# Designing a nanobody against an EthD domain-containing protein

Target, an EthD domain-containing protein from Pseudomonadota: MSVSYFIRYEGEPEDAERFFSHYRTQHAAIMRQYPGIRACKLHHPVPWNDPVNVNKDRVLVLAELVFDDIDALNGALNAEIRMMSREDFLNFPKIIDGKISHLAVETETVF

Starting nanobody, numbered sequentially along its chain: DVQLQASGGGSVQAGGSLRLSCVASQNTEDIEYMGWYRQVPGSQRERVALIMGGNTFYAGSVEGRFTISRDNAKNSIYLQMNNLKPEDSAVYYCRAFDFAIYWGQGTQVTVSS

Predicted complex (target, then binder):
């Protein structure tokens, strides 16, 4: 089963256009060097109409790094290149009330 | 802010050993990574060794001869340099990253043939 590393971004960037432009270009170029990485996906929240009053989560963006398995994910996170991706956060615009959280998941297709 | 104090440089003959020390102003356990860099006049600083969590990384030119380590009780990292060569002569700098980049002052290492 594939493994995904989710990075959940909360808050309001001072310059959203620059935040995503930097992510798609310079930050992505660093992450392409992660050993074993298969894809990087940005999941942008969209408005939707739900007749049931569900709890709607509020995120800036949900990023997903895709790997073949947990060993590949752990290999990438423990590789020297991880230092460059961490330092690259200094090049992003500031995020007001910003929070970043991480989750590793194994993907199961039920149907 | 992280303040870094590097020490332990000196002069040694080729084949000798030195141990560099770097003391951080805060708990090294909480710092994302630390490392050693070196610079000869007229060149950019080059990364020599890096410690990030439980992982260590080395430049190819020093692998097998240099060992980076961490002592969290003393808020310190070390660079054990064995089998030193004249090409290892440089100013050595301690570096830390924790939401920002921090540098210590340099300590000179001179290896004579």
């Amino acid at each position: 089963m594939s493994v995904s590393y989710f990075i959940r971004y909360e808050g309001e960037p001072e310059d959203a256009e620059r935040f995503f432009s930097h992510y798609r270009t310079q930050h992505a170029a660093i992450m392409r060097q992660y050993p074993g990485i298969r894809a990087c996906k940005l999941h942008h929240p969209v408005p939707w109409n739900d007749p049931v009053n569900v709890n709607k989560d509020r995120v800036l963006v949900l990023a997903e790094l895709v790997f073949d398995d947990i060993d590949a994910l752990n290999g990438a996170l423990n590789a020297e290149i991880r230092m460059m991706s961490r330092e690259d956060f200094l090049n992003f615009p500031k995020i007001i009330d910003g929070k970043i959280s991480h989750l590793a998941v194994e993907t199961e297709t039920v149907f | 802010d992280v303040q870094l104090q590097a020490s332990g440089g000196g002069s040694v003959q080729a084949g000798g050993s030195l141990r560099l020390s770097c003391v951080a102003s805060q708990n090294t356990e909480d710092i994302e990574y630390m490392g050693w860099y070196r610079q000869v006049p007229g060149s950019q600083r080059e990364r020599v060794a890096l410690i990030m969590g439980g992982n260590t990384f080395y430049a190819g030119s020093v692998e097998g001869r240099f060992t980076i380590s961490r002592d969290n009780a003393k808020n310190s990292i070390y660079l054990q340099m064995n089998n030193l060569k004249p090409e290892d002569s440089a100013v050595y700098y301690c570096r830390a990253f924790d939401f920002a980049i921090y540098w210590g002052q340099g300590t000179q290492v001179t290896v004579s043939s």

All structures and binding effects here are computational predictions, with no experimental measurements behind them.

## Round 1: What does N55T do?

The binder's N55, in CDR2, donates or accepts a hydrogen bond with the target's N78.

Prediction: N55T ranks far worse than the starting design, which remains the parent, the best design so far. The variant cannot be placed reliably on the target. Threonine is also polar, but its hydroxyl may lack the reach of asparagine's amide.

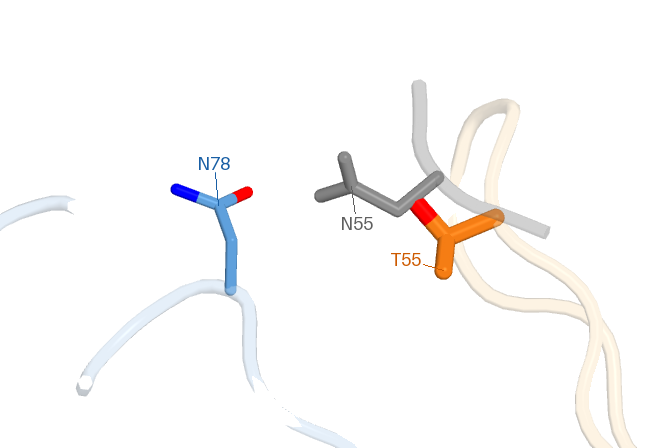
N55T beside the target's N78, with the old side chain in gray, the new one in orange and target residues in blue. Throughout, dashed lines are the polar contacts of just the one model drawn; the discussion ignores those that don't recur across predictions.

## Round 2: How does I101Q fare?

In the binder's CDR3, I101 rests against the target's L90.

Prediction: The mutation is expected to hurt and is dropped. No dependable binding arrangement emerges. A polar amide is probably a poorer partner for leucine than a hydrocarbon side chain is.

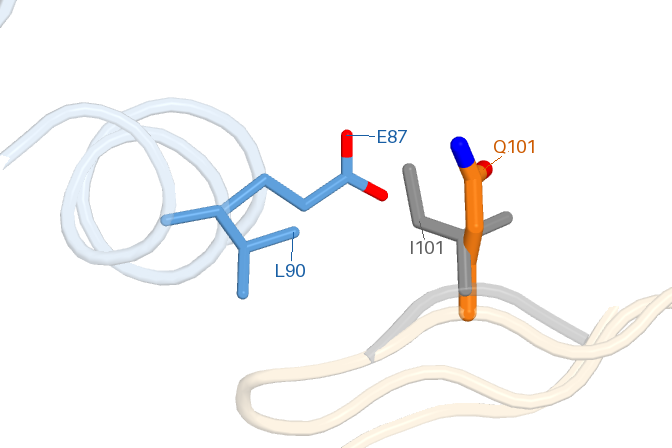
I101Q overlaid on the parent's pose, with the target's E87 and L90.

## Round 3: What follows from F57I?

The ring of binder residue F57, in CDR2, lies against the target's A79 and E80.

Prediction: This variant ranks far worse, so F57 stays. Its position on the target is uncertain. Isoleucine keeps the hydrophobic character, which suggests that the ring's flat shape matters too.

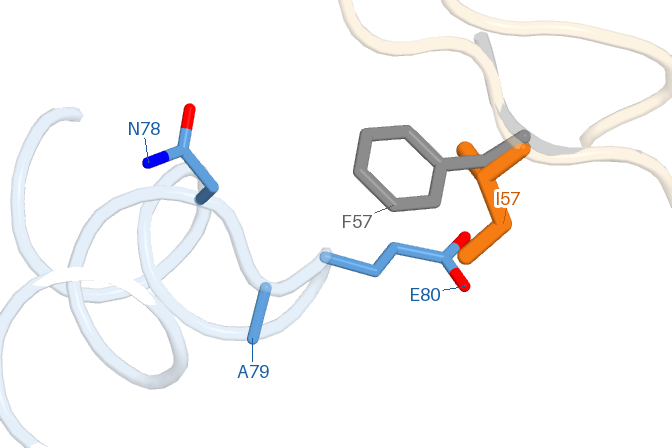
I57 from F57I overlaid on the parent's pose, near the target's N78, A79 and E80.

## Round 4: What is the effect of I101A?

This mutation shrinks the binder's I101, which touches the target's L90, to a methyl group.

Prediction: I101A is expected to hurt badly and is discarded. There is no trustworthy model of the complex. Alanine is probably too short to reach L90. Glutamine keeps more bulk and costs less, so both size and nonpolar character seem to count.

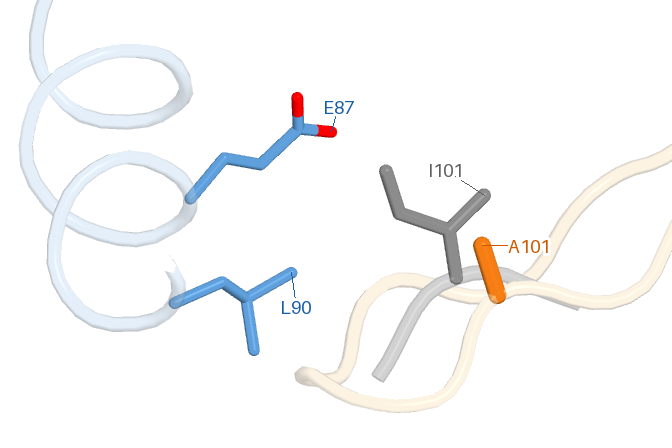
I101A overlaid on the parent's pose, with the target's E87 and L90.

## Round 5: How does M52T compare?

The binder's M52, in CDR2, nestles against the target's R82 and M83.

Prediction: With threonine the design ranks far worse, and the parent stands. The binding mode is unresolved. Methionine's long, flexible chain can follow the nonpolar parts of both target residues, which a short, polar side chain probably cannot do.

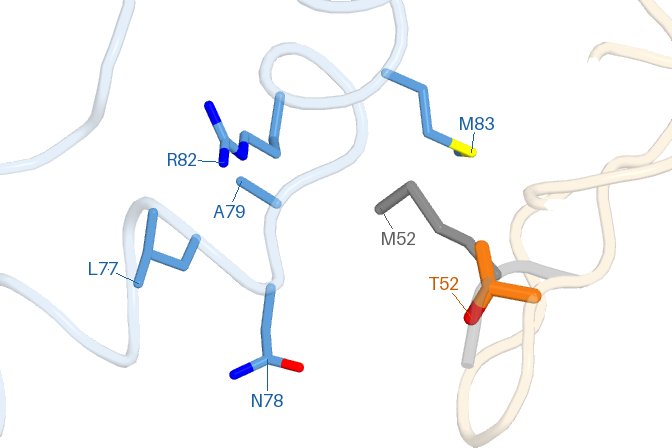
M52T among the target's L77, N78, A79, R82 and M83.

## Round 6: What happens with A100F?

Binder residue A100, in CDR3, only grazes the target's L90.

Prediction: The mutation is expected to do considerable harm and is not kept. The variant finds no convincing placement. Although phenylalanine could in principle pair with leucine, its ring may crowd this spot or reshape the loop.

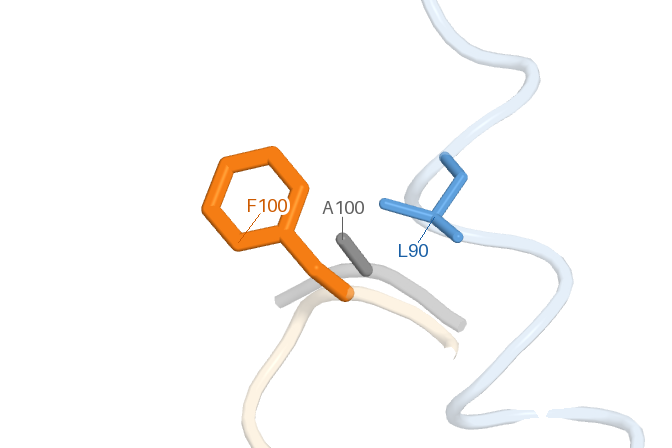
A100F beside the target's L90.

## Round 7: What does F97A change?

The binder's F97, in CDR3, sits against the target's R86, E87 and L90.

Prediction: F97A ranks far worse, leaving the parent in place. The complex cannot be modelled with confidence. Removing the ring probably leaves a gap over the target's leucine and the hydrocarbon stems of its charged neighbors.

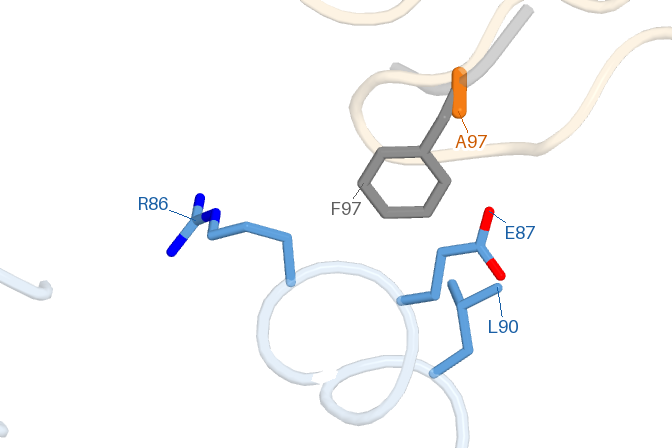
F97A overlaid on the parent's pose, with the target's R86, E87 and L90.

## Round 8: Where does Y33R lead?

In CDR1, the binder's Y33 contacts the target's M83 and E87 and forms a hydrogen bond with the latter.

Prediction: Arginine is expected to hurt greatly, so it is set aside. No reliable pose results. A positive charge might suit E87, but it probably replaces the ring poorly against M83 and may be repelled by the target's nearby R82 and R86.

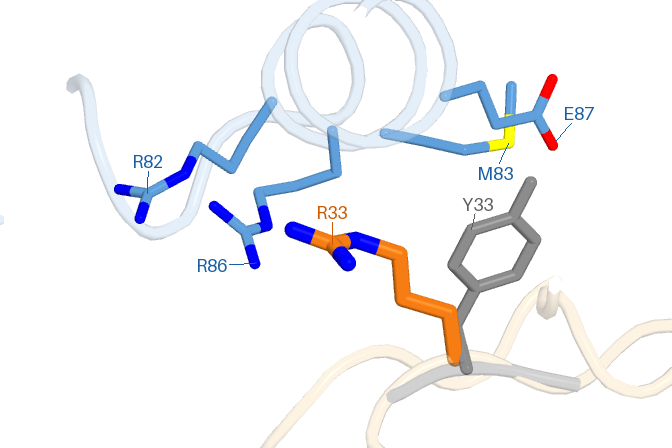
Y33R overlaid on the parent's pose, with the target's R82, M83, R86 and E87.

## Round 9: How does F99G fare?

The binder's F99, in CDR3, makes only glancing contact with the target's L90.

Prediction: F99G ranks better and becomes the parent. G99 is just as marginal to the interface, so the contacts do not explain the gain. Glycine may let the loop bend more comfortably, or the design may benefit from shedding a little-used hydrophobic ring.

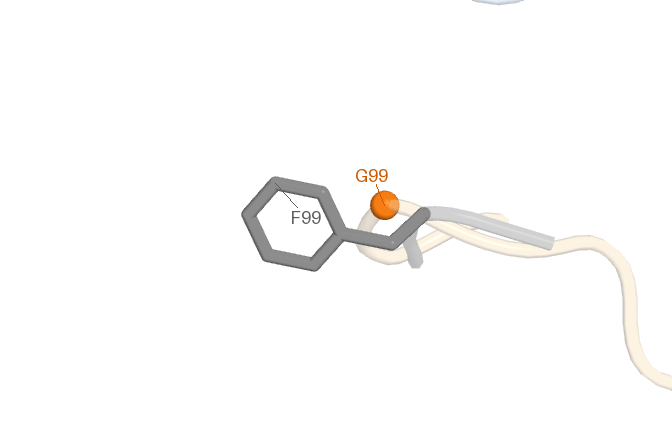
F99G in close-up, with no target residue near enough to be drawn.

## Round 10: What is the effect of F97I?

Here a branched aliphatic side chain replaces the binder's F97, which covers the target's R86, E87 and L90.

Prediction: Against the parent carrying G99, the variant ranks far worse and is dropped. Its placement is unreliable. Since alanine also does badly, the site seems to need a broad ring that can span these residues.

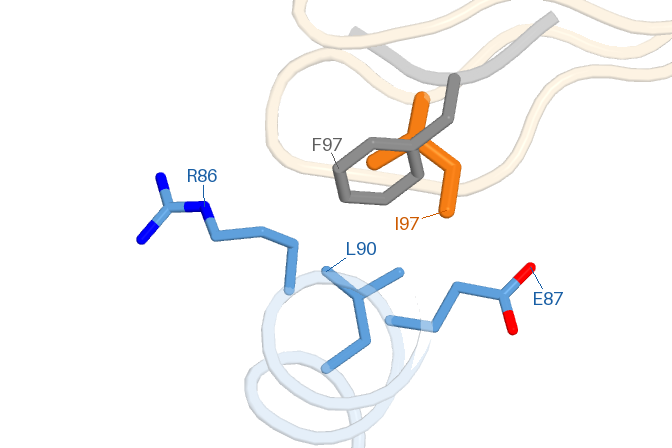
F97I with the target's R86, E87 and L90.

## Round 11: What follows from E32L?

The binder's E32, in CDR1, forms a salt bridge with the target's R86.

Prediction: A large setback is expected from this mutation, and E32 stays. The model settles on no credible complex. Leucine cannot pair with arginine's positive charge, so losing the salt bridge is the likely cause.

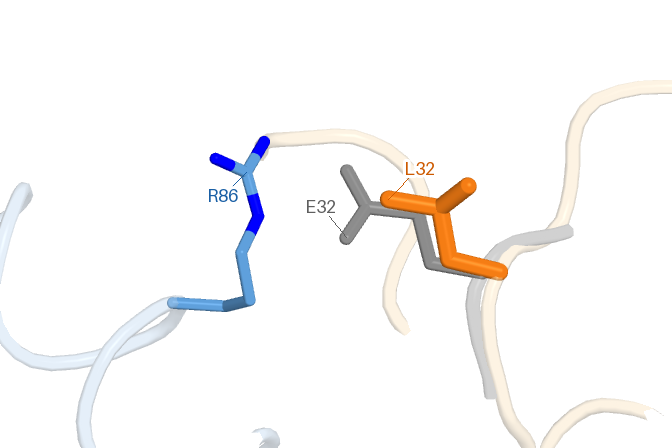
E32L overlaid on the parent's pose, with the target's R86.

## Round 12: How does F57W compare?

This mutation enlarges the ring of the binder's F57, which leans on the target's A79 and E80.

Prediction: Tryptophan ranks far worse, and the parent is unchanged. How the variant would sit is unclear. Together with the isoleucine result, this points to a close requirement for shape, with the double ring perhaps too large.

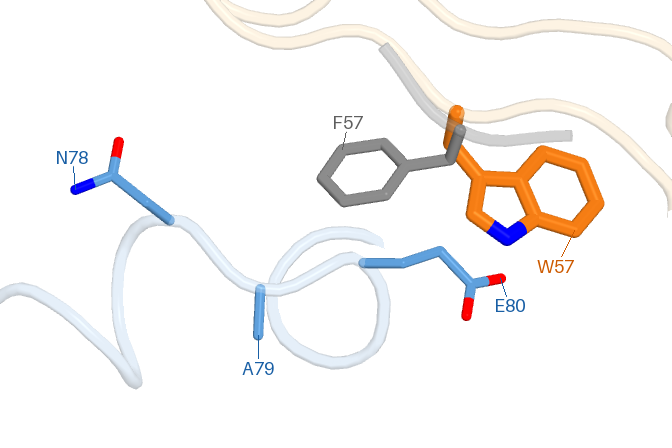
F57W near the target's N78, A79 and E80.

## Round 13: What does F57Y do?

A hydroxyl is added to the binder's F57, the ring touching the target's A79 and E80.

Prediction: F57Y is expected to hurt and is not carried forward. Y57 keeps those contacts and adds a hydrogen bond to the backbone of the target's N78. That bond may not repay the cost of taking the hydroxyl out of water. Tyrosine is closest in shape to phenylalanine and does the least harm of the replacements here.

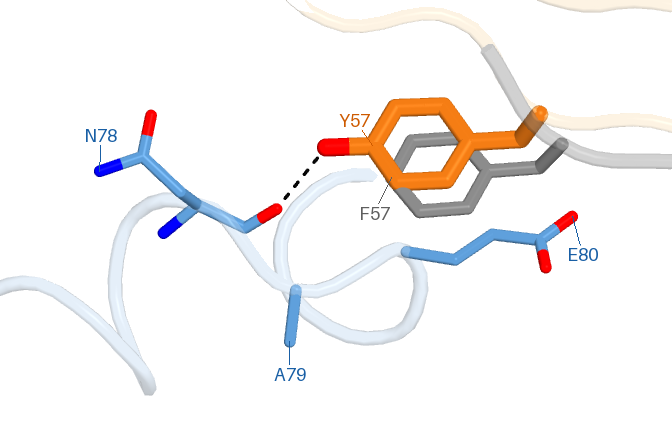
F57Y near the target's N78, A79 and E80.

## Round 14: What happens with L50W?

The binder's L50, in CDR2, packs against the target's M83.

Prediction: L50W ranks about level with the parent, which keeps its leucine. W50 retains the contact with M83 and also reaches the target's E80. There appears to be room for a larger hydrophobic group, though the extra contact brings no clear predicted benefit.

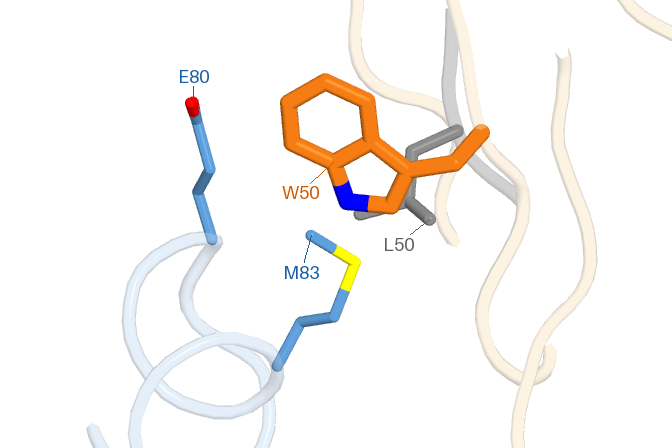
L50W with the target's E80 and M83.

## Round 15: What does Y33F change?

This mutation removes the hydroxyl from the binder's Y33, which lies against the target's M83 and E87 and is hydrogen-bonded to E87.

Prediction: Y33F is expected to help, and it joins F99G in the new parent. F33 still touches both target residues, without the hydrogen bond. The ring seems to be the useful part. The hydroxyl may be dispensable because E87 already has a partner in the binder's R95.

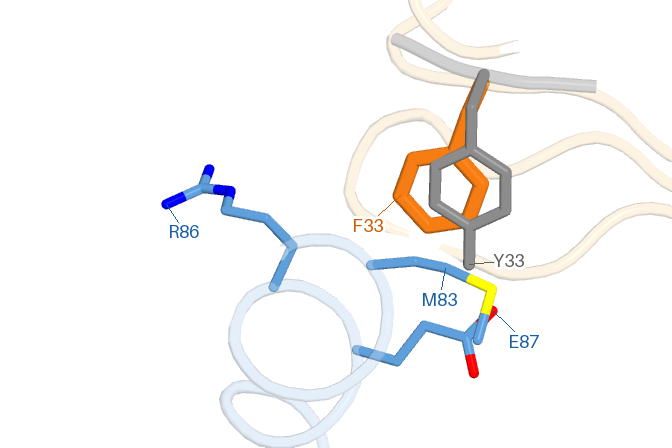
Y33F with the target's M83, R86 and E87.

## Round 16: Where does F33I lead?

The binder's F33, in CDR1, now presents a plain ring to the target's M83 and E87.

Prediction: The isoleucine variant ranks worse, so F33 is retained. I33 touches M83 but loses E87. Elsewhere, the binder's E32 gains packing against the target's R86, as does the binder's N55 against the target's N78, apparently without making up the loss. Across the variants here, a nonpolar ring seems to fit best.

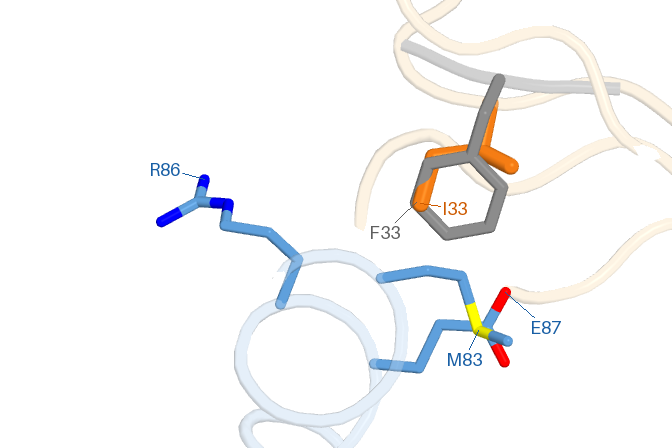
F33I with the target's M83, R86 and E87.

## Round 17: What is the effect of R95P?

At the base of CDR3, the binder's R95 makes a salt bridge with the target's E87.

Prediction: R95P ranks far worse and is discarded. No well-supported pose is found. Proline removes the charge and also constrains the backbone, and either change could be responsible.

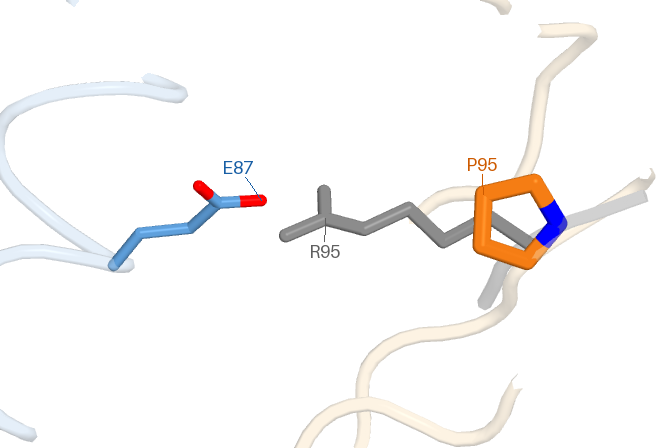
R95P overlaid on the parent's pose, with the target's E87.

## The resulting design

The best design carries Y33F and F99G. It ranks far better than the start, and its predicted interface is moderately confident.

Final sequence: DVQLQASGGGSVQAGGSLRLSCVASQNTEDIEFMGWYRQVPGSQRERVALIMGGNTFYAGSVEGRFTISRDNAKNSIYLQMNNLKPEDSAVYYCRAFDGAIYWGQGTQVTVSS

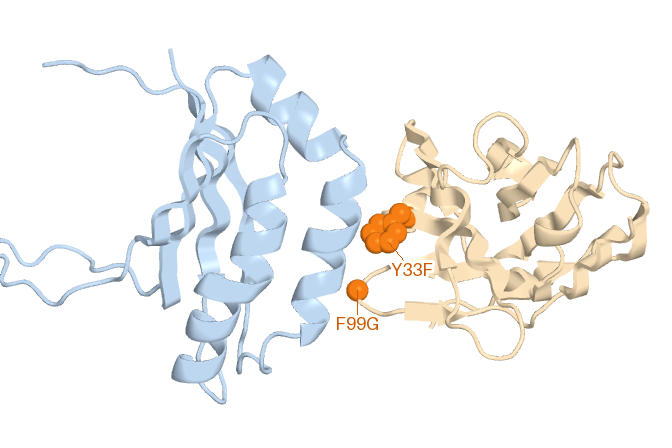
The whole final complex, with the target in pale blue, the binder in pale orange and the side chains changed by Y33F and F99G as orange spheres.

## What this target wants from a binder

The predictions favor nonpolar packing and paired charges along the target's largely helical stretch from L77 to L90. On the binder, phenylalanine is preferred at 33 against the target's M83 and E87, at 57 against A79 and E80, and at 97 against R86, E87 and L90. The binder's M52 and I101 supply sizeable hydrophobic chains for the target's R82 and M83 and for its L90, respectively. Binder position 50 accepts leucine or tryptophan.

Among polar contacts, the predictions favor keeping the binder's E32 opposite the target's R86, R95 opposite E87, and N55 opposite N78. The binder's framework residue R47 pairs with the target's E80 and touches M83, but its importance is untested.

At the edge of the interface, small binder residues are favored: glycine at 99 and alanine at 100. The predictions argue against shortening the main packing side chains, swapping their rings for branched chains, enlarging position 57 or removing charge partners. Extra hydrogen bonds are no guarantee of improvement, since at both 33 and 57 phenylalanine ranks better than a tyrosine that makes one.